User: What chemical problem does this site on a bacterial DUF1823 domain-containing protein pose for a 68-residue minibinder?

Target: MSIPPLNTETIWAILNEEIDDNMVNQLVWHYLGYRYNETNNVWDTTNVAPEWRDEYPTTPPDFIDSRPASVKLTRSIPSENKQLLKEQLGFKGYKIGEFGPRQTRRATVANWLLSYMQLQKP

Starting binder: MSRVERQLRKLRRVLKEIGLSEEEREQLIKVFIAKADDLDDAIEAFLQYVGISLGDEPAEKIRRALLG

The predicted pose of the binder on its target:
């Protein structure tokens, strides 16, 4: 299955739990520059930035199941973009006590993807 | 006093300063304790949770209180 297009509809689909964890991972892997080579069954990391390639040189991490990977992803979001879910989408935030680590890390990917979209603007 | 106990004291103080309800404070304390049992990056994981729920400003106030 191909990855969905990167747009605000996709960001909301992540936040509303309409896209599964594997697809959320594939989105962030794709925009980090990871490409799977089906002929050789390996990941091509040629276009992955050194800070990611040095730590994950063979396979990209599971951003939903790995706390260290999710924390690294959060740290890579520029500070001016950390509020984009609220500022651009009006996301009110999940209610305290009503969500857990999986939803937290999914929403972190959503924020990172929205930040990526912002950074691509000329 | 243990590292977690010192951080819990600081956390309780800053959550009152933010103006959260008693129920919200109790739930965030539970979230913090649950994450502290998984040692690596516990404070950062907690701050992710706060940011996704309350936004970056409260998360940064808590970061300054716990790490600054």
């Amino acid at each position: 299955m191909s990855i969905p297009p990167l747009n605000t509809e996709t960001i909301w689909a992540i936040l509303n739990e309409e896209i599964d964890d594997n697809m959320v991972n594939q989105l962030v892997w794709h925009y980090l520059g990871y490409r799977y080579n089906e002929t050789n069954n390996v990941w091509d990391t040629t276009n992955v930035a050194p800070e990611w390639r040095d730590e994950y040189p063979t396979t990209p991490p599971d951003f939903i199941d790995s706390r260290p990977a999710s924390v690294k992803l959060t740290r890579s979001i520029p500070s001016e973009n950390k509020q984009l879910l609220k500022e651009q989408l009006g996301f009110k935030g999940y209610k305290i006590g009503e969500f857990g680590p999986r939803q937290t890390r999914r929403a972190t990917v959503a924020n990172w993807l929205l930040s990526y979209m912002q950074l691509q603007k000329p | 006093m243990s590292r977690v106990e010192r951080q819990l004291r600081k956390l309780r103080r800053v959550l009152k300063e933010i103006g959260l309800s008693e129920e919200e404070r109790e739930q965030l304390i539970k979230v913090f304790i649950a994450k502290a049992d998984d040692l690596d990056d516990a404070i950062e994981a907690f701050l992710q949770y706060v940011g996704i729920s309350l936004g970056d400003e409260p998360a940064e106030k808590i970061r300054r209180a716990l790490l600054g």

Advisor: The site mixes nonpolar side chains with charges, hydroxyls and exposed loop backbone. A binder must cover the greasy parts without leaving buried polar groups unpaired. All structures and binding effects here are computed, not measured.

User: What happens with Y49->Q/I52->S/L54->F in the binder?

Advisor: Y49 hydrogen-bonds to the backbone of target G97 and F99, I52 contacts target Y94, F99 and A107, and L54 touches target I96. Predicted binding is sharply reduced, with no reliable pose. Lost nonpolar bulk may matter, but the substitutions are not separated.

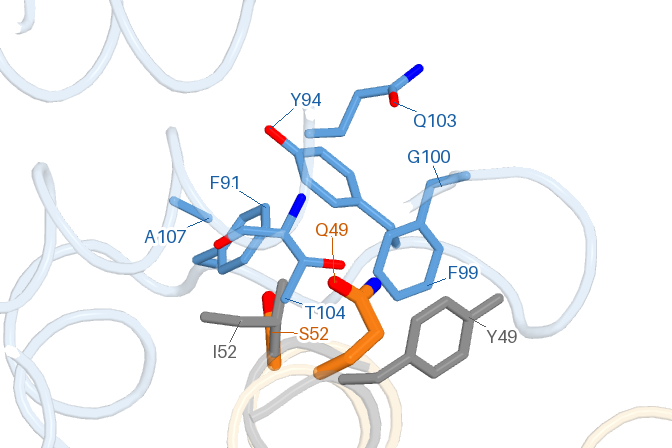
Binder I52->S/Y49->Q is overlaid on the earlier pose, with old side chains gray, new ones orange, and target residues including Y94, F99 and A107 blue. Dashes in these pictures mark polar contacts in a single prediction; the text counts only contacts that most of the models share.

User: And D40->Q/E44->S/D56->S?

Advisor: D40 has no steady partner, E44 rests on target V71, and D56 meets target K82 and Q83. The modelled interface deteriorates greatly, and placement becomes uncertain. Removing three acids near a site rich in basic residues may contribute.

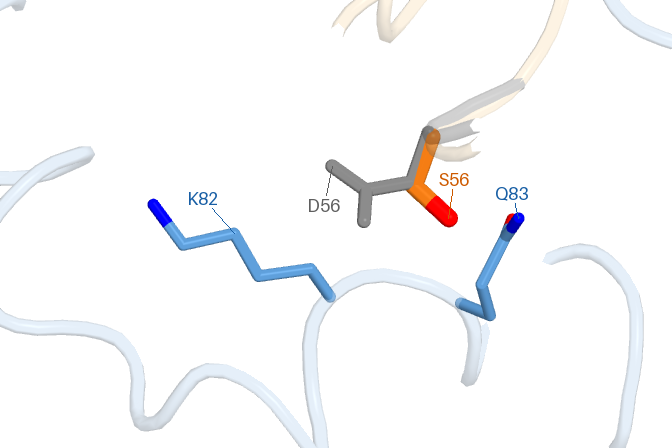
D56->S is overlaid on the earlier pose beside target K82 and Q83.

User: What about S53->E/L54->W/D56->N?

Advisor: S53 hydrogen-bonds to the backbone of target Y94 and I96, while L54 touches target I96 and D56 target K82 and Q83. This variant is predicted to bind far more weakly and has no dependable pose. Larger side chains might crowd the target loop.

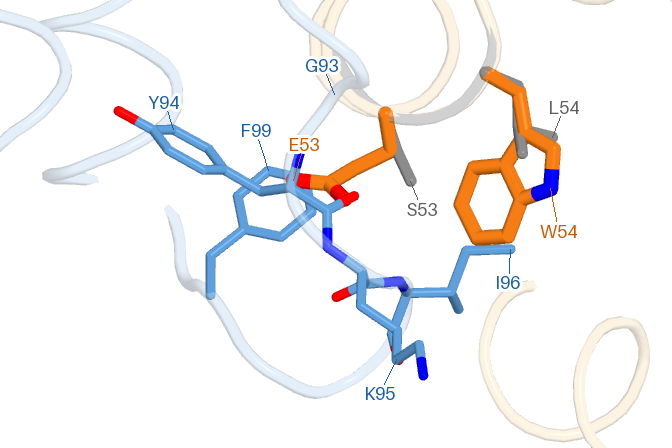
S53->E/L54->W is superposed on the earlier pose near target Y94, I96 and F99.

User: How does K35->A/I52->L/D56->E fare?

Advisor: The K35 backbone hydrogen-bonds to target R67, I52 lies against target Y94, F99 and A107, and D56 against target K82 and Q83. Predicted binding is greatly reduced. The backbone bonds at 35 and 52 survive, and binder D41 gains a salt bridge to target R75. However, L52 trades packing against target Y94 for T104, and E56 keeps only its packing against target Q83. No single substitution can be blamed.

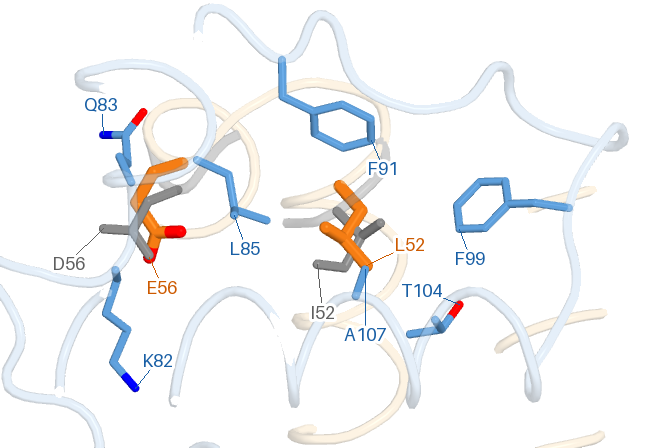
I52->L/D56->E appears with target Q83, F99, T104 and A107.

User: What does A42->E do?

Advisor: A42 only grazes target R67. The modelled interface deteriorates severely, leaving no trustworthy pose. Despite the nearby positive charge, there may be too little room for glutamate.

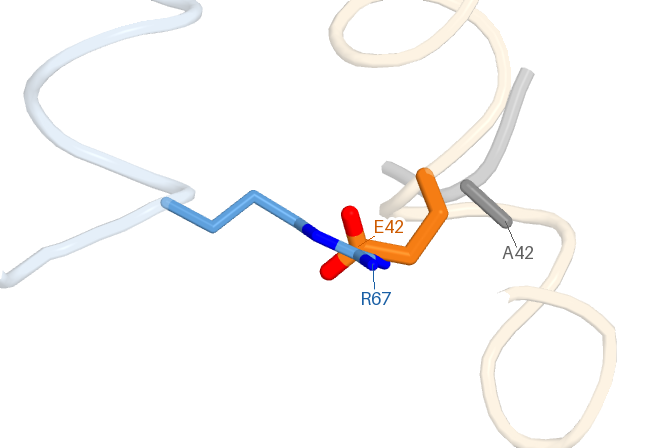
A42->E is overlaid on the earlier pose beside target R67.

User: And Q27->W?

Advisor: Q27 leans on target I96. Much weaker binding is predicted, without a settled arrangement. The rigid indole is perhaps too bulky beside this loop.

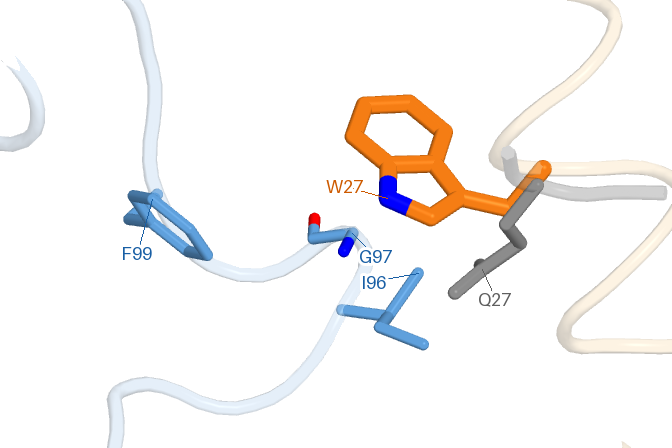
Q27->W is superposed on the earlier pose near target I96, G97 and F99.

User: What about Q48->Y?

Advisor: Q48 hydrogen-bonds to target S70, including its backbone, and to T74. Predicted binding is strongly reduced, and the pose is uncertain. An amide both donates and accepts hydrogen bonds, in a geometry that tyrosine probably cannot reproduce.

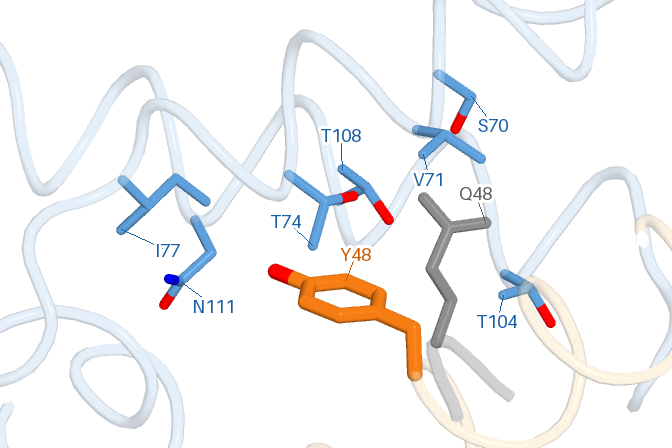
Q48->Y is shown with target S70, T74 and T108.

User: How about D40->Y?

Advisor: D40 makes no lasting target contact. The variant is predicted to bind more weakly. Y40 touches target R67 and P68 and makes a backbone hydrogen bond to R67, while binder D41 forms a salt bridge with target R75. These added contacts do not explain the decline.

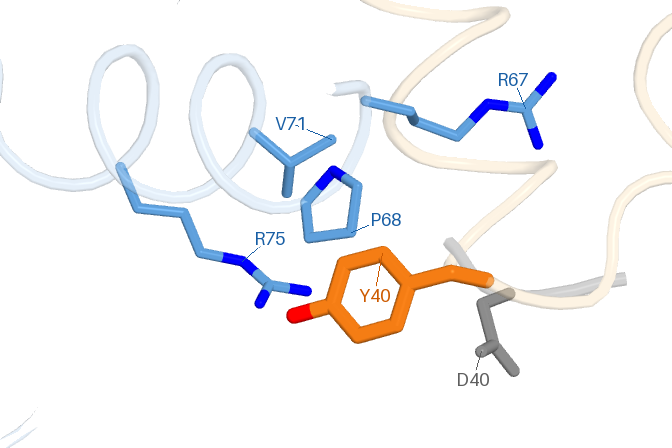
D40->Y appears with target R67, P68 and R75.

User: What follows from L28->K?

Advisor: L28 sits against target I96. The modelled interface deteriorates markedly, with no clear placement. Lysine likely puts a charge where nonpolar packing is needed.

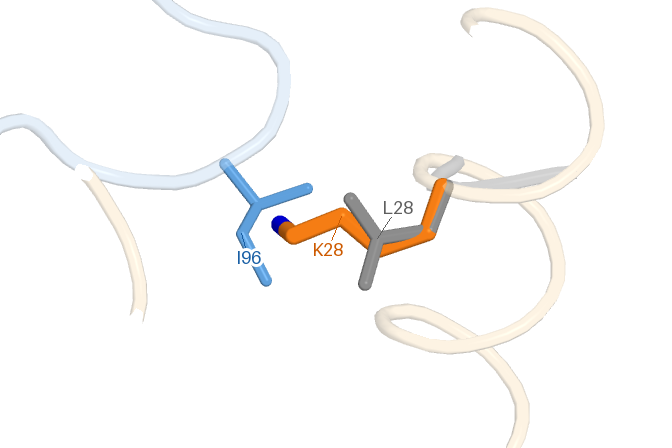
L28->K is overlaid on the earlier pose beside target I96.

User: And L54->F alone?

Advisor: L54 also contacts target I96. Predicted binding is greatly reduced, and no reliable pose emerges. Both side chains are hydrophobic, so size or shape seems to matter here.

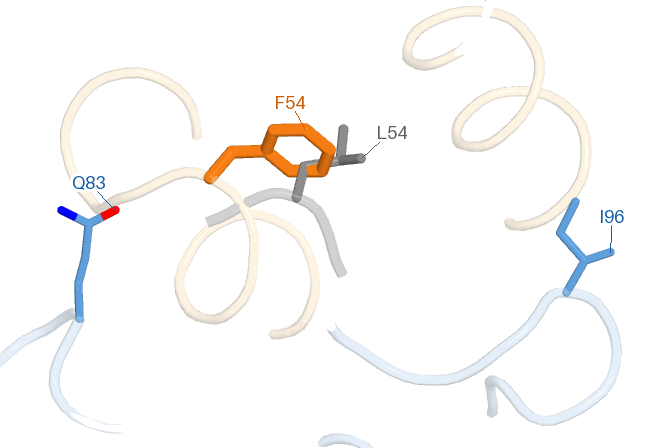
L54->F is drawn with target Q83 and I96.

User: What happens with Q27->T?

Advisor: Q27 lies against target I96. Predicted binding is improved, making this the best design so far. T27 keeps the same partner, so the contacts do not explain the gain, though a short side chain may lose less freedom on binding.

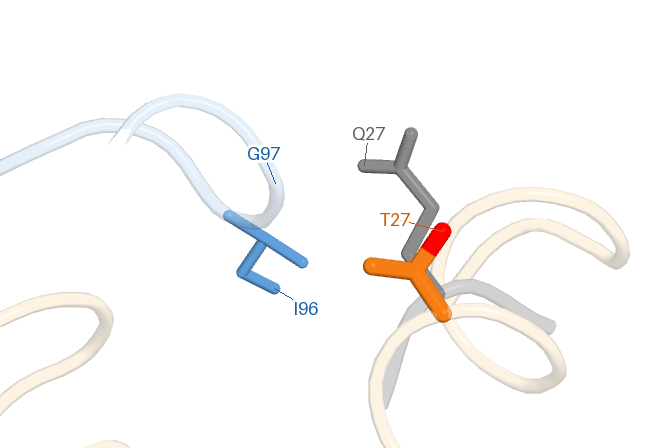
Q27->T is shown beside target I96 and G97.

User: On that background, what about D40->Y/E44->D/Q48->T?

Advisor: D40 lacks a consistent partner, E44 touches target V71, and Q48 hydrogen-bonds to target S70 and T74. The variant is predicted to bind much more weakly, with its pose unresolved. Shorter side chains at 44 and 48 may fail to reach their partners, though Y40 could contribute too.

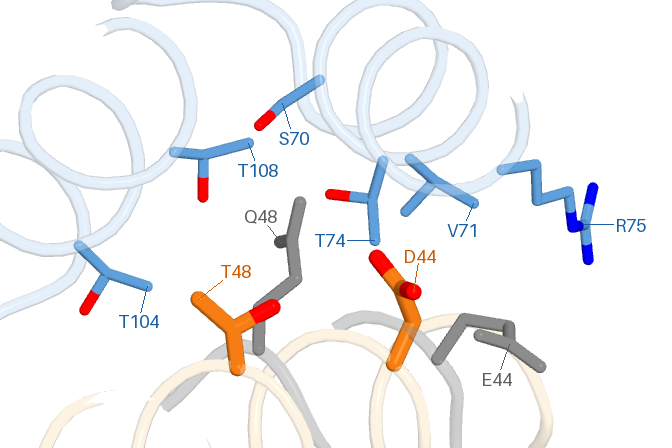
Q48->T/E44->D is overlaid on the earlier pose near target S70, V71 and T74.

User: And L39->V/D41->E/A59->E?

Advisor: L39 and A59 have no steady target contacts, while D41 brushes target R67, P68, V71 and R75. The modelled interface deteriorates sharply, without a dependable pose. The contacts explain little, but the binder's own helix packing might be disturbed.

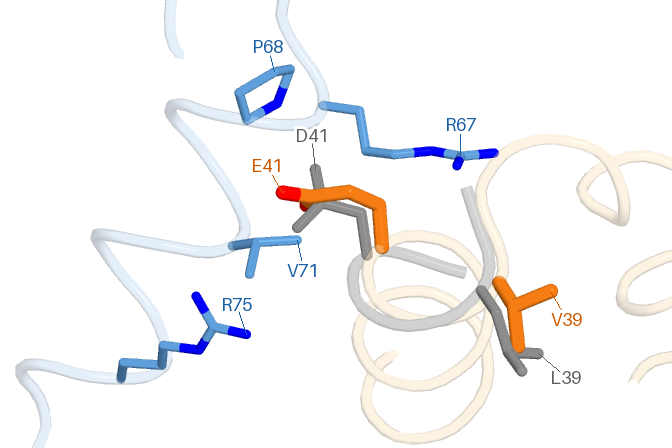
D41->E/L39->V is superposed on the earlier pose near target R67, P68, V71 and R75.

User: What does D56->E do alone?

Advisor: In the best design so far, D56 touches only target Q83. Tighter binding is predicted, so E56 is carried forward with T27. It contacts both K82 and Q83 on the target, plausibly through its longer reach. The earlier decline with K35->A/I52->L/D56->E therefore probably reflects the accompanying substitutions or the different background.

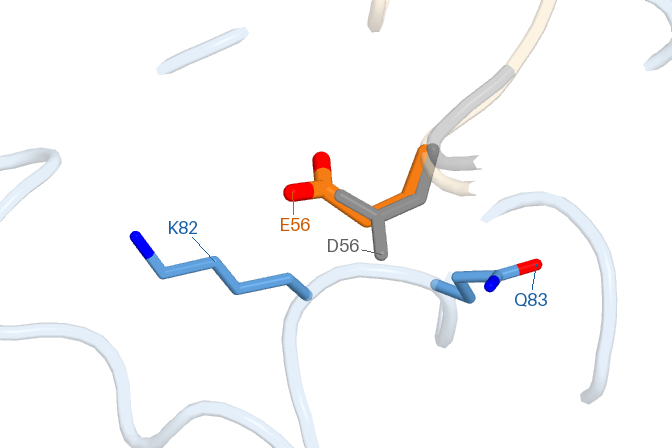
D56->E appears beside target K82 and Q83.

User: How does T27->Q/A42->G/I52->F fare?

Advisor: T27 touches target I96, A42 skims target R67, and I52 contacts target Y94, F99 and A107. The modelled interface improves, and this becomes the best design so far. Q27 and G42 keep their positions' contacts. F52 retains the backbone hydrogen bond with target Y94 and nestles against F99, A107 and T108.

Elsewhere, target R67 gains a salt bridge with binder D37 and packing from binder D41, but loses a backbone hydrogen bond from binder D40. Binder Q48 adds a hydrogen bond to target T108. The ring may fill its space better, but no substitution is isolated.

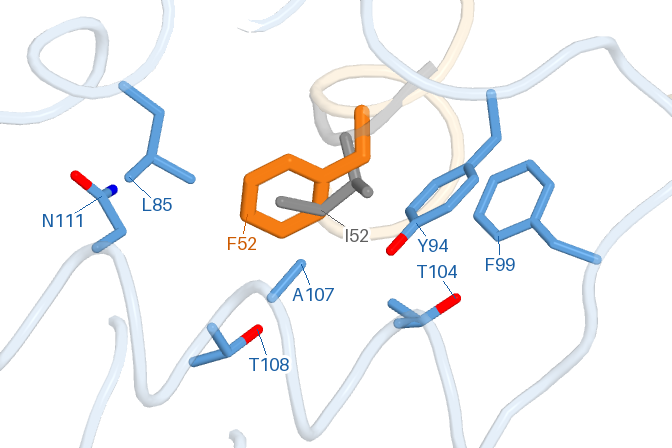
I52->F is shown among target Y94, F99, A107 and T108.

User: And F52->N?

Advisor: F52 rests against target F99, A107 and T108. Predicted binding is greatly reduced, so phenylalanine stays. N52 keeps the backbone bond with target Y94, touches A107 and hydrogen-bonds to the T104 backbone. Packing against target F99 and T108 disappears, as does binder D37's salt bridge. The new polar bond apparently cannot repay the lost hydrophobic burial.

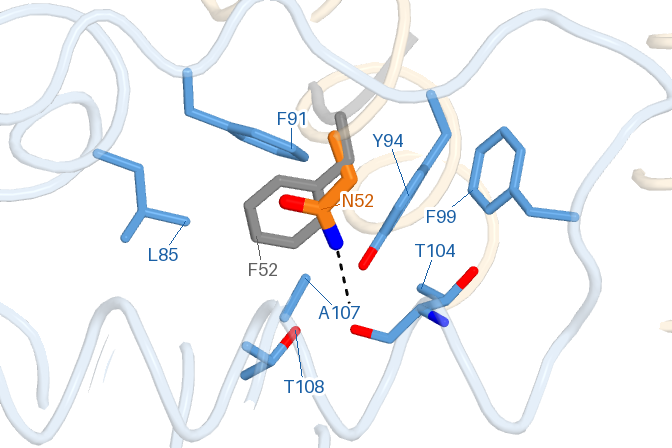
F52->N is drawn with target Y94, F99, T104 and A107.

User: Which design ranks highest overall?

Advisor: The one carrying A42->G/I52->F/D56->E relative to the start. It has a confidently modelled interface and is predicted to bind far more tightly than the starting binder.

Its sequence is: MSRVERQLRKLRRVLKEIGLSEEEREQLIKVFIAKADDLDDGIEAFLQYVGFSLGEEPAEKIRRALLG

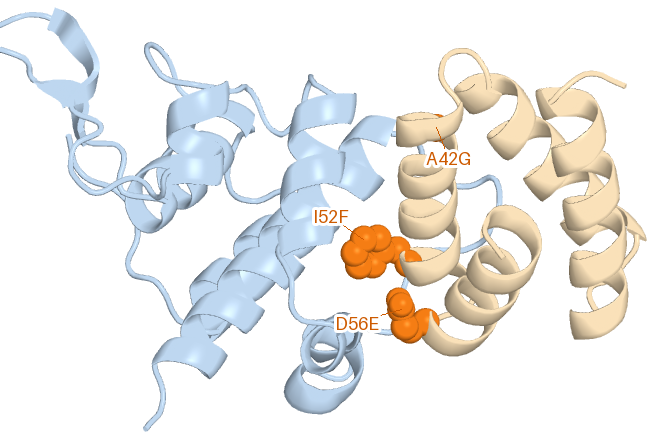
The whole complex shows the target in pale blue and the binder in pale orange, with side chains that differ from the start as orange spheres.

User: What does this target want from a binder?

Advisor: The predictions favor closely fitted nonpolar packing around target I96 and F99. Near I96, that means leucines at binder 28 and 54, with glutamine or threonine at 27. Near F99, the favored design has Y49, a small S53 and F52, though phenylalanine's advantage over isoleucine is never tested alone.

Around this patch, the predictions favor binder Q48's amide among the hydroxyls of target S70, T74 and T108, and glutamate at 56 beside target K82 and Q83. Target R67 is met by binder K35, D37, D41 and A45, with binder position 42 kept small.

They disfavor bulky aromatics at binder 27, 48 and 54, tyrosine at 40, lysine at 28, glutamate at 42 and a small polar residue at 52. Extra contacts alone do not ensure tighter predicted binding.